Client: The target is a RidA family protein from Yersinia: MTELVLINSTSGQPPAGHYSHAVCAGGMVYLSGQLPVTAQGVALSQQPFDFQVRQVFANIEGILADCHCNLTSLVQVRVYLCDIALWPQFNVLYAEWLGPHKPARCVVPVPTLHHDLALEIEAVAMLPA

The starting binder is a nanobody: QVQLQESGGGLVQPGGSLRLSCAASGLISSINAMSWYRQAPGKERELVATTSTSVGGIQYADSVKGRFTISRDNAKNTVSLQMNSLKPEDTAVYYCNLLEYRRGTYESYWGQGTQVTVSS

Folding the sequences together gives this model.
Amino acid sequence: MTELVLINSTSGQPPAGHYSHAVCAGGMVYLSGQLPVTAQGVALSQQPFDFQVRQVFANIEGILADCHCNLTSLVQVRVYLCDIALWPQFNVLYAEWLGPHKPARCVVPVPTLHHDLALEIEAVAMLPA
Amino acid sequence: QVQLQESGGGLVQPGGSLRLSCAASGLISSINAMSWYRQAPGKERELVATTSTSVGGIQYADSVKGRFTISRDNAKNTVSLQMNSLKPEDTAVYYCNLLEYRRGTYESYWGQGTQVTVSS
Repeated sequence: MTELVLINSTSGQPPAGHYSHAVCAGGMVYLSGQLPVTAQGVALSQQPFDFQVRQVFANIEGILADCHCNLTSLVQVRVYLCDIALWPQFNVLYAEWLGPHKPARCVVPVPTLHHDLALEIEAVAMLPA
Repeated sequence: QVQLQESGGGLVQPGGSLRLSCAASGLISSINAMSWYRQAPGKERELVATTSTSVGGIQYADSVKGRFTISRDNAKNTVSLQMNSLKPEDTAVYYCNLLEYRRGTYESYWGQGTQVTVSS
């Protein structure tokens, strides 16, 4: 029988709504969408795009660590950008972040994100053996 | 704890100039950005200018380009905003902001604000 494990990070803010930071099931980790919101709950609205991106990366790393995973555990990454013109800058930062690891990816433009933030990322990872 | 203290606000006639200053003190490990925001009554706080370690690290709101200049003195952890050709629509409380990466997150600190009033 497959069991769901609901995981919420203890190092930041609790979920702001009816969701968990991650759900583990069947050897996989499903991360909820991460916005550029700091551990103290401050949205980085209007801050430089690269700072917003780095905050999202840090949030993902924190959740992966709570699930005993790391960046090489990532299987799929879905990126939502408020403006597709940001794609080239995002791609440079993303490649720096993941180095040689290349999980499945999509980048999709969206109209407006919560707090007028520039991006949101959801991800799937694989639990180590 | 980082503390920010703004100064330099006041009353000025249209076309005049003011220079705002913000000094950061306390336990600062590194500064990723120092910025000026402003908030007019009944409006949301908006970015005016930022200086940061980001590529292309100085940015201005379109409404102030060519009139305002942000500068930073790293030795004193001070950011200044030179405001020239002031207009009535520049009337607002101006806030200093400092953004610092610590403990896996950006931490944001705000000053208490300084009033700028542009009026005949």

Which part of the target matters here?

Consultant: The site combines loop residues Thr38, Gln40 and Val42 through Pro48 with helical residues Phe51, Arg54, Gln55 and Ala58. The starting nanobody has no reliable placement on the target. Numbering is sequential along each chain, not by an antibody scheme. All structures and binding effects here are computed, not measured.

Client: Call the best design so far the template. What does Asn32Leu in the binder's CDR1 do?

Consultant: It ranks lower, so the starting design remains the template. A polar amide becomes a hydrophobic branch, but neither version docks reliably, so contacts cannot explain the loss.

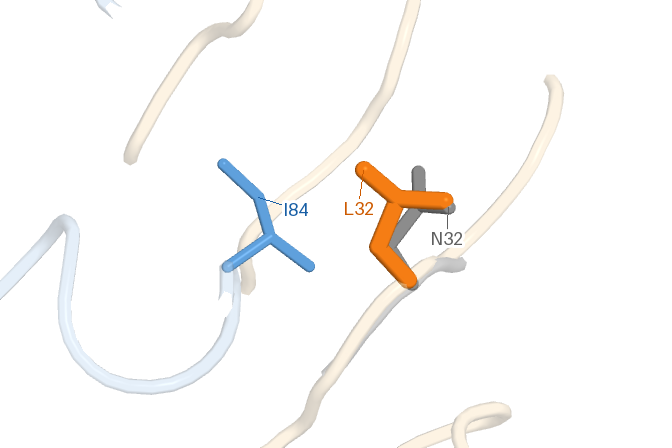
Asn32Leu near target Ile84, with the old binder overlaid on the new pose; the old side chain is gray, the new one orange and the target blue. Here and below, any dashes link polar atoms that lie close in one sampled model; only those that persist from model to model count as bonds in the text.

Client: And Glu107Ala, in CDR3?

Consultant: That substitution is predicted to diminish binding and is dropped. It removes a negative charge and most of the side chain, but again there is no dependable interface to interpret.

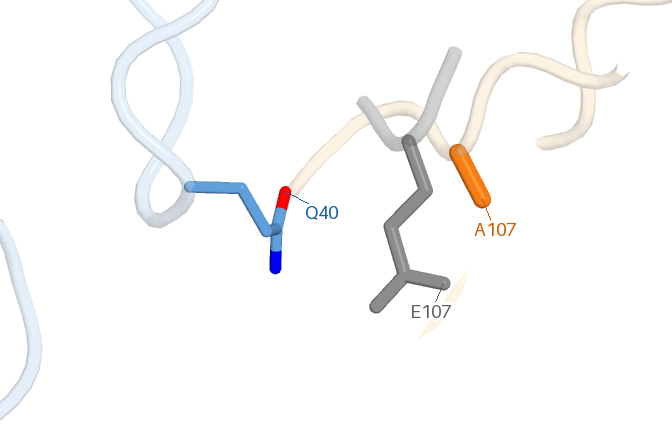
Glu107Ala beside target Gln40.

Client: What about Arg103Gly in the same loop?

Consultant: It ranks higher and becomes the template. The binder now adopts a defined pose, although Gly103 makes no consistent contact with the target. The benefit may be indirect, through shedding a bulky cation or letting CDR3 bend differently.

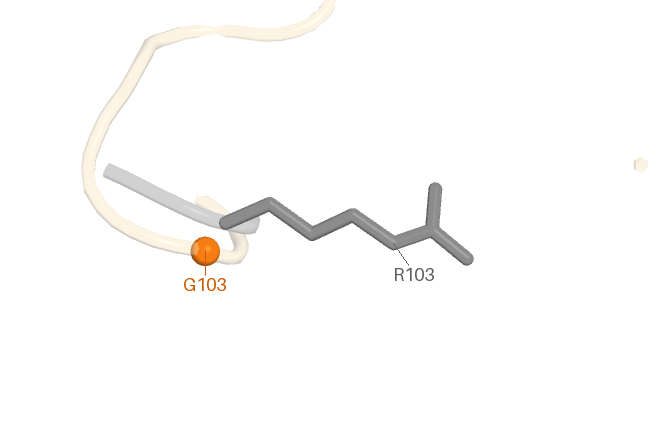
Arg103Gly, with no target residue near enough to show.

Client: How do Ser52Leu and Thr53Val fare together in CDR2?

Consultant: They score far below the template, and neither is kept. Ser52 rests against target Phe51, which Thr53 only grazes, and with both replaced the pose becomes uncertain. Leucine may be too large here, but this step cannot separate the two substitutions.

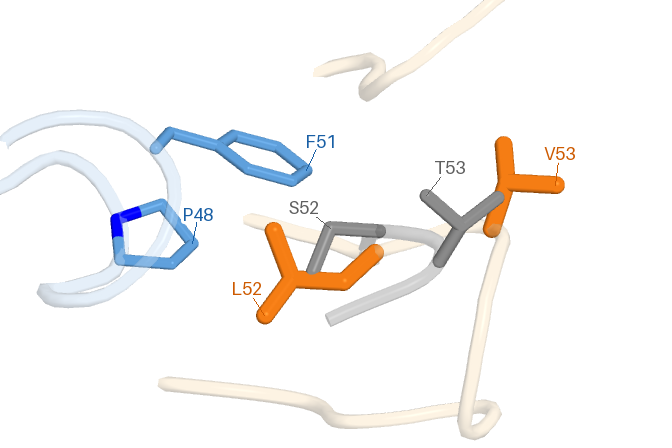
Ser52Leu and Thr53Val, overlaid on the earlier pose by target Pro48 and Phe51.

Client: And Ser52Tyr alone?

Consultant: The variant is predicted to bind much more weakly, so serine stays. The contact with target Phe51 gives way to an unsettled placement. Aromatic rings often pair well, but there is probably no room for another here.

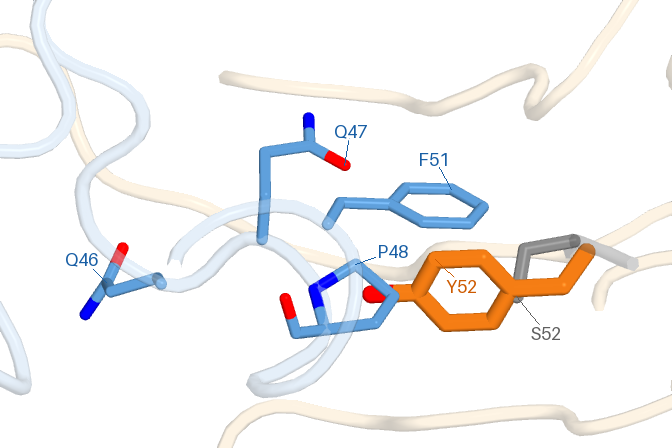
Ser52Tyr, overlaid on the earlier pose among target Gln46, Gln47, Pro48 and Phe51.

Client: What happens with Ser108Ala, in CDR3?

Consultant: It is predicted to boost binding greatly and joins Gly103 in the template. Like serine, alanine makes a backbone hydrogen bond to target Gln40 and sits against Val42, and it adds packing against Gln40. A methyl group plausibly suits the nonpolar valine better than a hydroxyl does.

The wider interface shifts too. Binder Ser35 and Thr50 gain hydrogen bonds to target Gln47, which Thr50 also presses against. Meanwhile, binder Tyr37, the Leu47 backbone and Ser54 lose hydrogen bonds to target Gln47, Gln46 and Asp50, respectively. Some of the gain may come from this reseating.

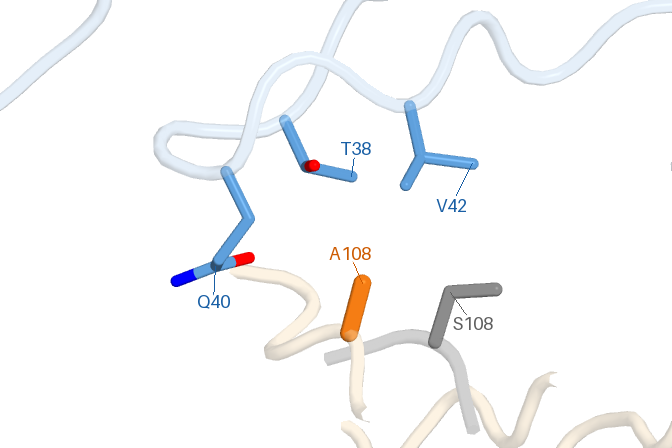
Ser108Ala with target Thr38, Gln40 and Val42.

Client: Back in CDR2, what does Ser54Arg do?

Consultant: It ranks far lower and is discarded. Serine lies against target Pro48, whereas the arginine variant cannot be placed with confidence. A long, charged chain may fit poorly so close to that nonpolar ring.

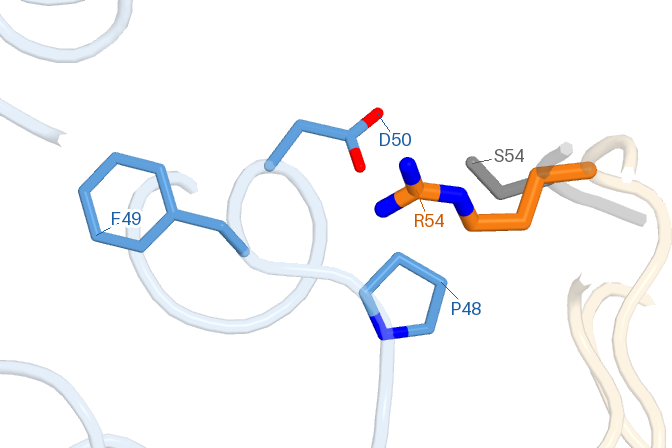
Ser54Arg, overlaid on the earlier pose near target Pro48, Phe49 and Asp50.

Client: And Ala108Tyr?

Consultant: That is predicted to destabilize the complex severely, so alanine stays. Its fit against target Gln40 and Val42 is replaced by no clear binding mode, suggesting that the ring crowds the target loop.

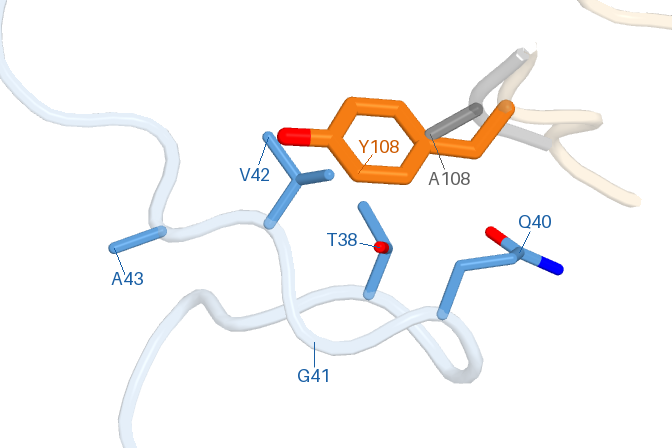
Ala108Tyr, overlaid on the earlier pose along target Thr38 and Gln40 through Ala43.

Client: Next door, how does Glu107Leu compare?

Consultant: It ranks about level, and the template keeps glutamate. The hydrogen bond to target Gln40 dwindles to a glancing touch. Binder Ala108 also loses its packing against Gln40, as does binder Gln59 against target Gln46. The contacts do not explain why this costs so little, but the glutamate's hydrogen bond appears dispensable.

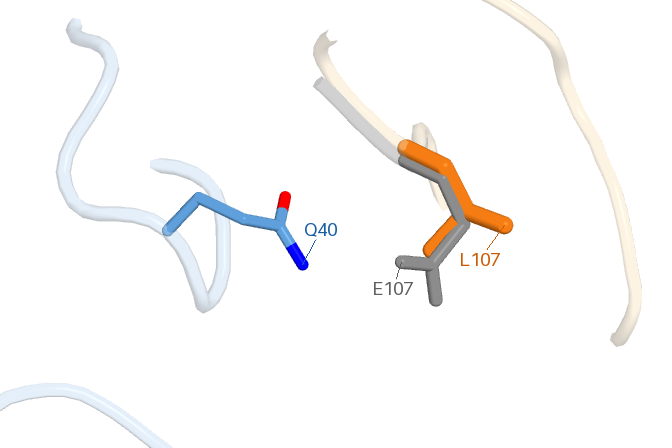
Glu107Leu beside target Gln40.

Client: What about Ser52Pro with Ile58Thr, both in CDR2?

Consultant: The pair is predicted to stabilize the complex, and both enter the template. Proline nestles against target Pro48 and Phe51 as serine does, while neither residue at position 58 steadily touches the target. Binder Ser35 loses its hydrogen bond to target Gln47. Proline may offer a compact nonpolar surface and a stiffer loop, but neither substitution can be credited alone.

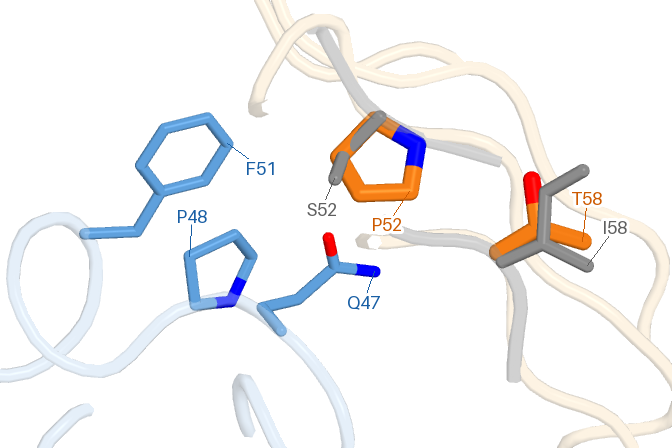
Ser52Pro and Ile58Thr with target Gln47, Pro48 and Phe51.

Client: And Pro52Leu combined with Glu107Leu?

Consultant: This step scores far below the template, which stays as it is. Proline's contacts with target Pro48 and Phe51 and glutamate's bond to Gln40 give way to an uncertain pose. Since Glu107Leu is roughly neutral on the previous template, bulk at position 52 is the likelier cause.

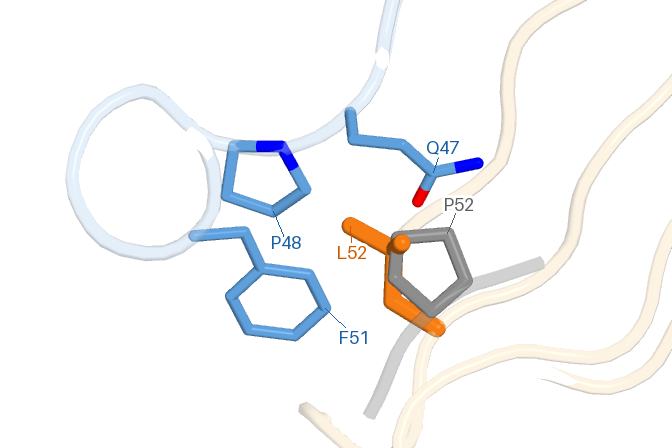
Pro52Leu, overlaid on the earlier pose by target Gln47, Pro48 and Phe51.

Client: What does the reversal Ala108Ser do?

Consultant: It is predicted to bind more weakly, so Ala108 is retained. Serine preserves the backbone bond to target Gln40 and the Val42 contact, and adds hydrogen bonds to Thr38 and Gln40, but loses the packing against Gln40. Those new bonds may not repay the cost of stripping water from the hydroxyl.

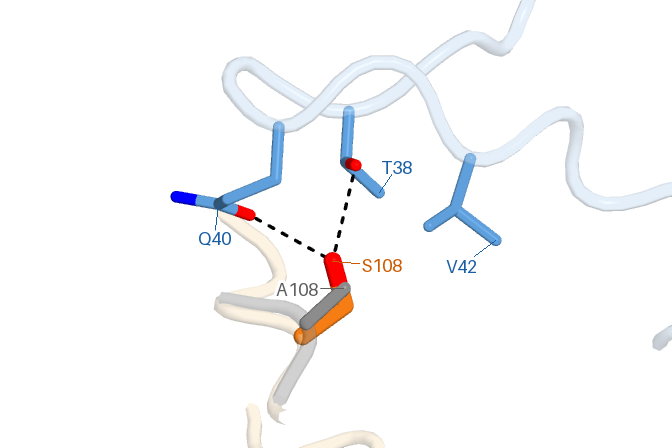
Ala108Ser with target Thr38, Gln40 and Val42.

Client: How about Tyr106Leu, also in CDR3?

Consultant: Predicted binding diminishes sharply, and tyrosine stays. Tyr106 lies against target Phe51 and Gln55, and its backbone hydrogen bonds to Gln55. With leucine, no trustworthy pose emerges. Hydrophobicity alone seems unable to replace the broad, flat ring.

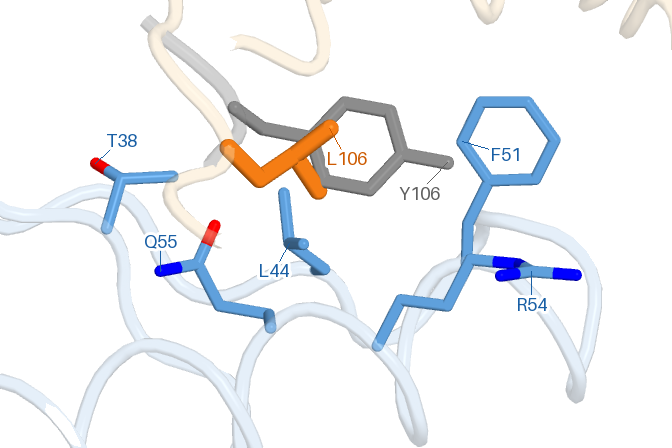
Tyr106Leu among target Leu44, Phe51, Arg54 and Gln55.

Client: And Asn97Glu with Thr105Gly, in that same loop?

Consultant: Together they rank far lower, and both are dropped. Asn97 brushes target Val42, while Glu97 has no lasting contact. Thr105 hydrogen bonds to target Gln55, while glycine merely skims Gln55 and Ala58. Binder Tyr106 gains packing against target Leu44, but binder Gln59, Leu99 and Tyr101 lose theirs against Gln46, Leu44 and Arg54, respectively. The missing bond, a looser loop or the new charge could each contribute.

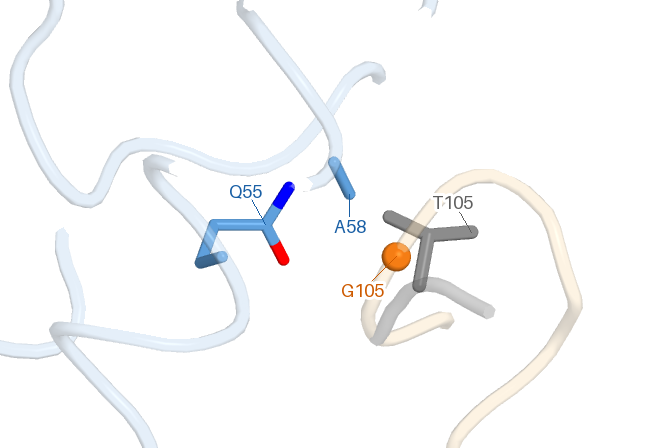
Thr105Gly near target Gln55 and Ala58.

Client: What does Pro52Tyr do?

Consultant: It is predicted to destabilize the complex greatly, so proline remains. The fit against target Pro48 and Phe51 yields to an unresolved placement. This matches the other large residues at position 52 and again suggests limited space.

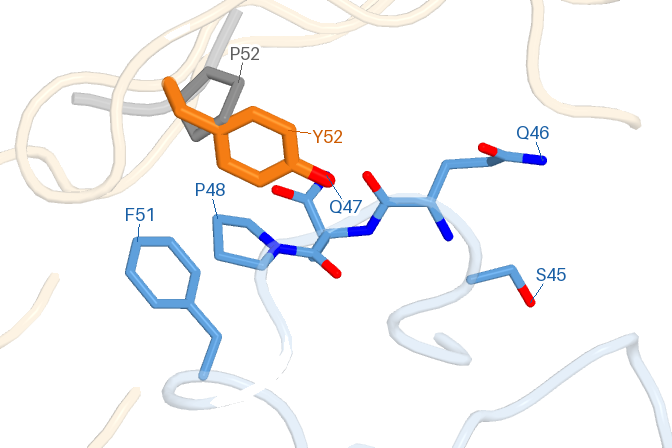
Pro52Tyr, overlaid on the earlier pose near target Ser45 through Pro48 and Phe51.

Client: And Tyr106Arg?

Consultant: Arginine scores far below tyrosine and is not adopted. The ring's contacts with target Phe51 and Gln55 have no clear replacement, since the variant does not dock reliably. A flexible cation presumably covers that surface poorly.

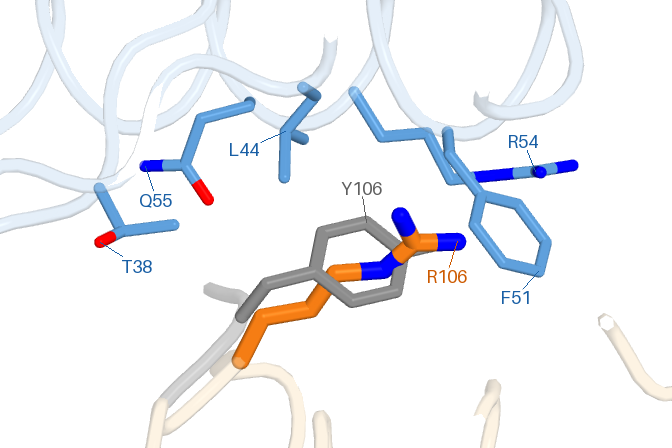
Tyr106Arg, overlaid on the earlier pose among target Leu44, Phe51, Arg54 and Gln55.

Client: How does Ala108Asp fare?

Consultant: It is predicted to bind far more weakly, leaving the template unchanged. Aspartate still touches target Gln40 but loses the backbone hydrogen bond to it and the packing against Val42. A carboxylate is probably costly to bury beside valine.

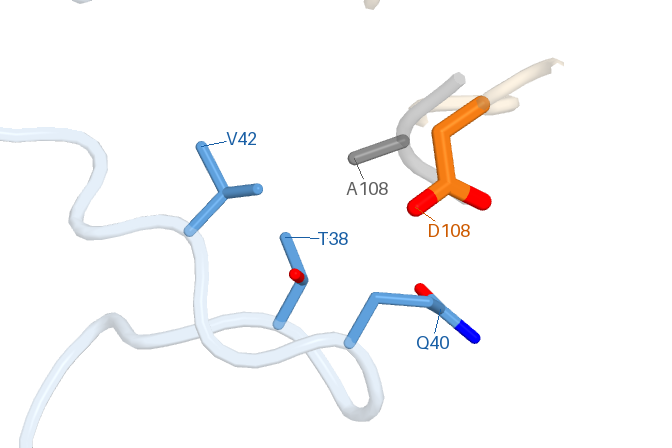
Ala108Asp with target Thr38, Gln40 and Val42.

Client: Which design comes out best overall?

Consultant: The one carrying Ser52Pro, Ile58Thr, Arg103Gly and Ser108Ala. It ranks far higher than the start, and its interface is predicted with confidence.

Its sequence is: QVQLQESGGGLVQPGGSLRLSCAASGLISSINAMSWYRQAPGKERELVATTPTSVGGTQYADSVKGRFTISRDNAKNTVSLQMNSLKPEDTAVYYCNLLEYRGGTYEAYWGQGTQVTVSS

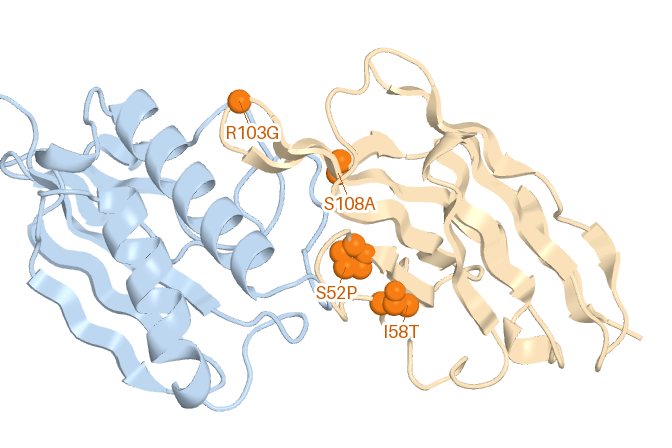
The final complex, with the target pale blue, the binder pale orange and side chains that differ from the start as orange spheres.

Client: So what does this target want from a binder?

Consultant: The predictions favor an aromatic ring at binder position 106, against target Phe51 and Gln55, and compact side chains at two other points. At position 108 that means alanine, touching target Val42 with its backbone bonded to Gln40. At position 52 it means a small residue against target Pro48 and Phe51, with proline ranking best in the company of Thr58. Glycine is preferred to arginine at position 103, away from direct contact.

Around these, binder Thr50, Thr105 and Glu107 hydrogen bond to target Gln47, Gln55 and Gln40, respectively, though leucine does about as well at 107. Further modelled packing places binder Asn32 on target Phe51, Leu47 and Gln59 on Gln46, Leu99 on Leu44 and Gln47, Tyr101 on Arg54, and Trp110 on Val42. Most of these supporting positions are untested.

The predictions disfavor bulk at 52 or 108, a hydroxyl or negative charge at 108, arginine at 54, and leucine or arginine at 106. They also argue against combining Glu97 with Gly105, and against assuming that an extra hydrogen bond improves a design.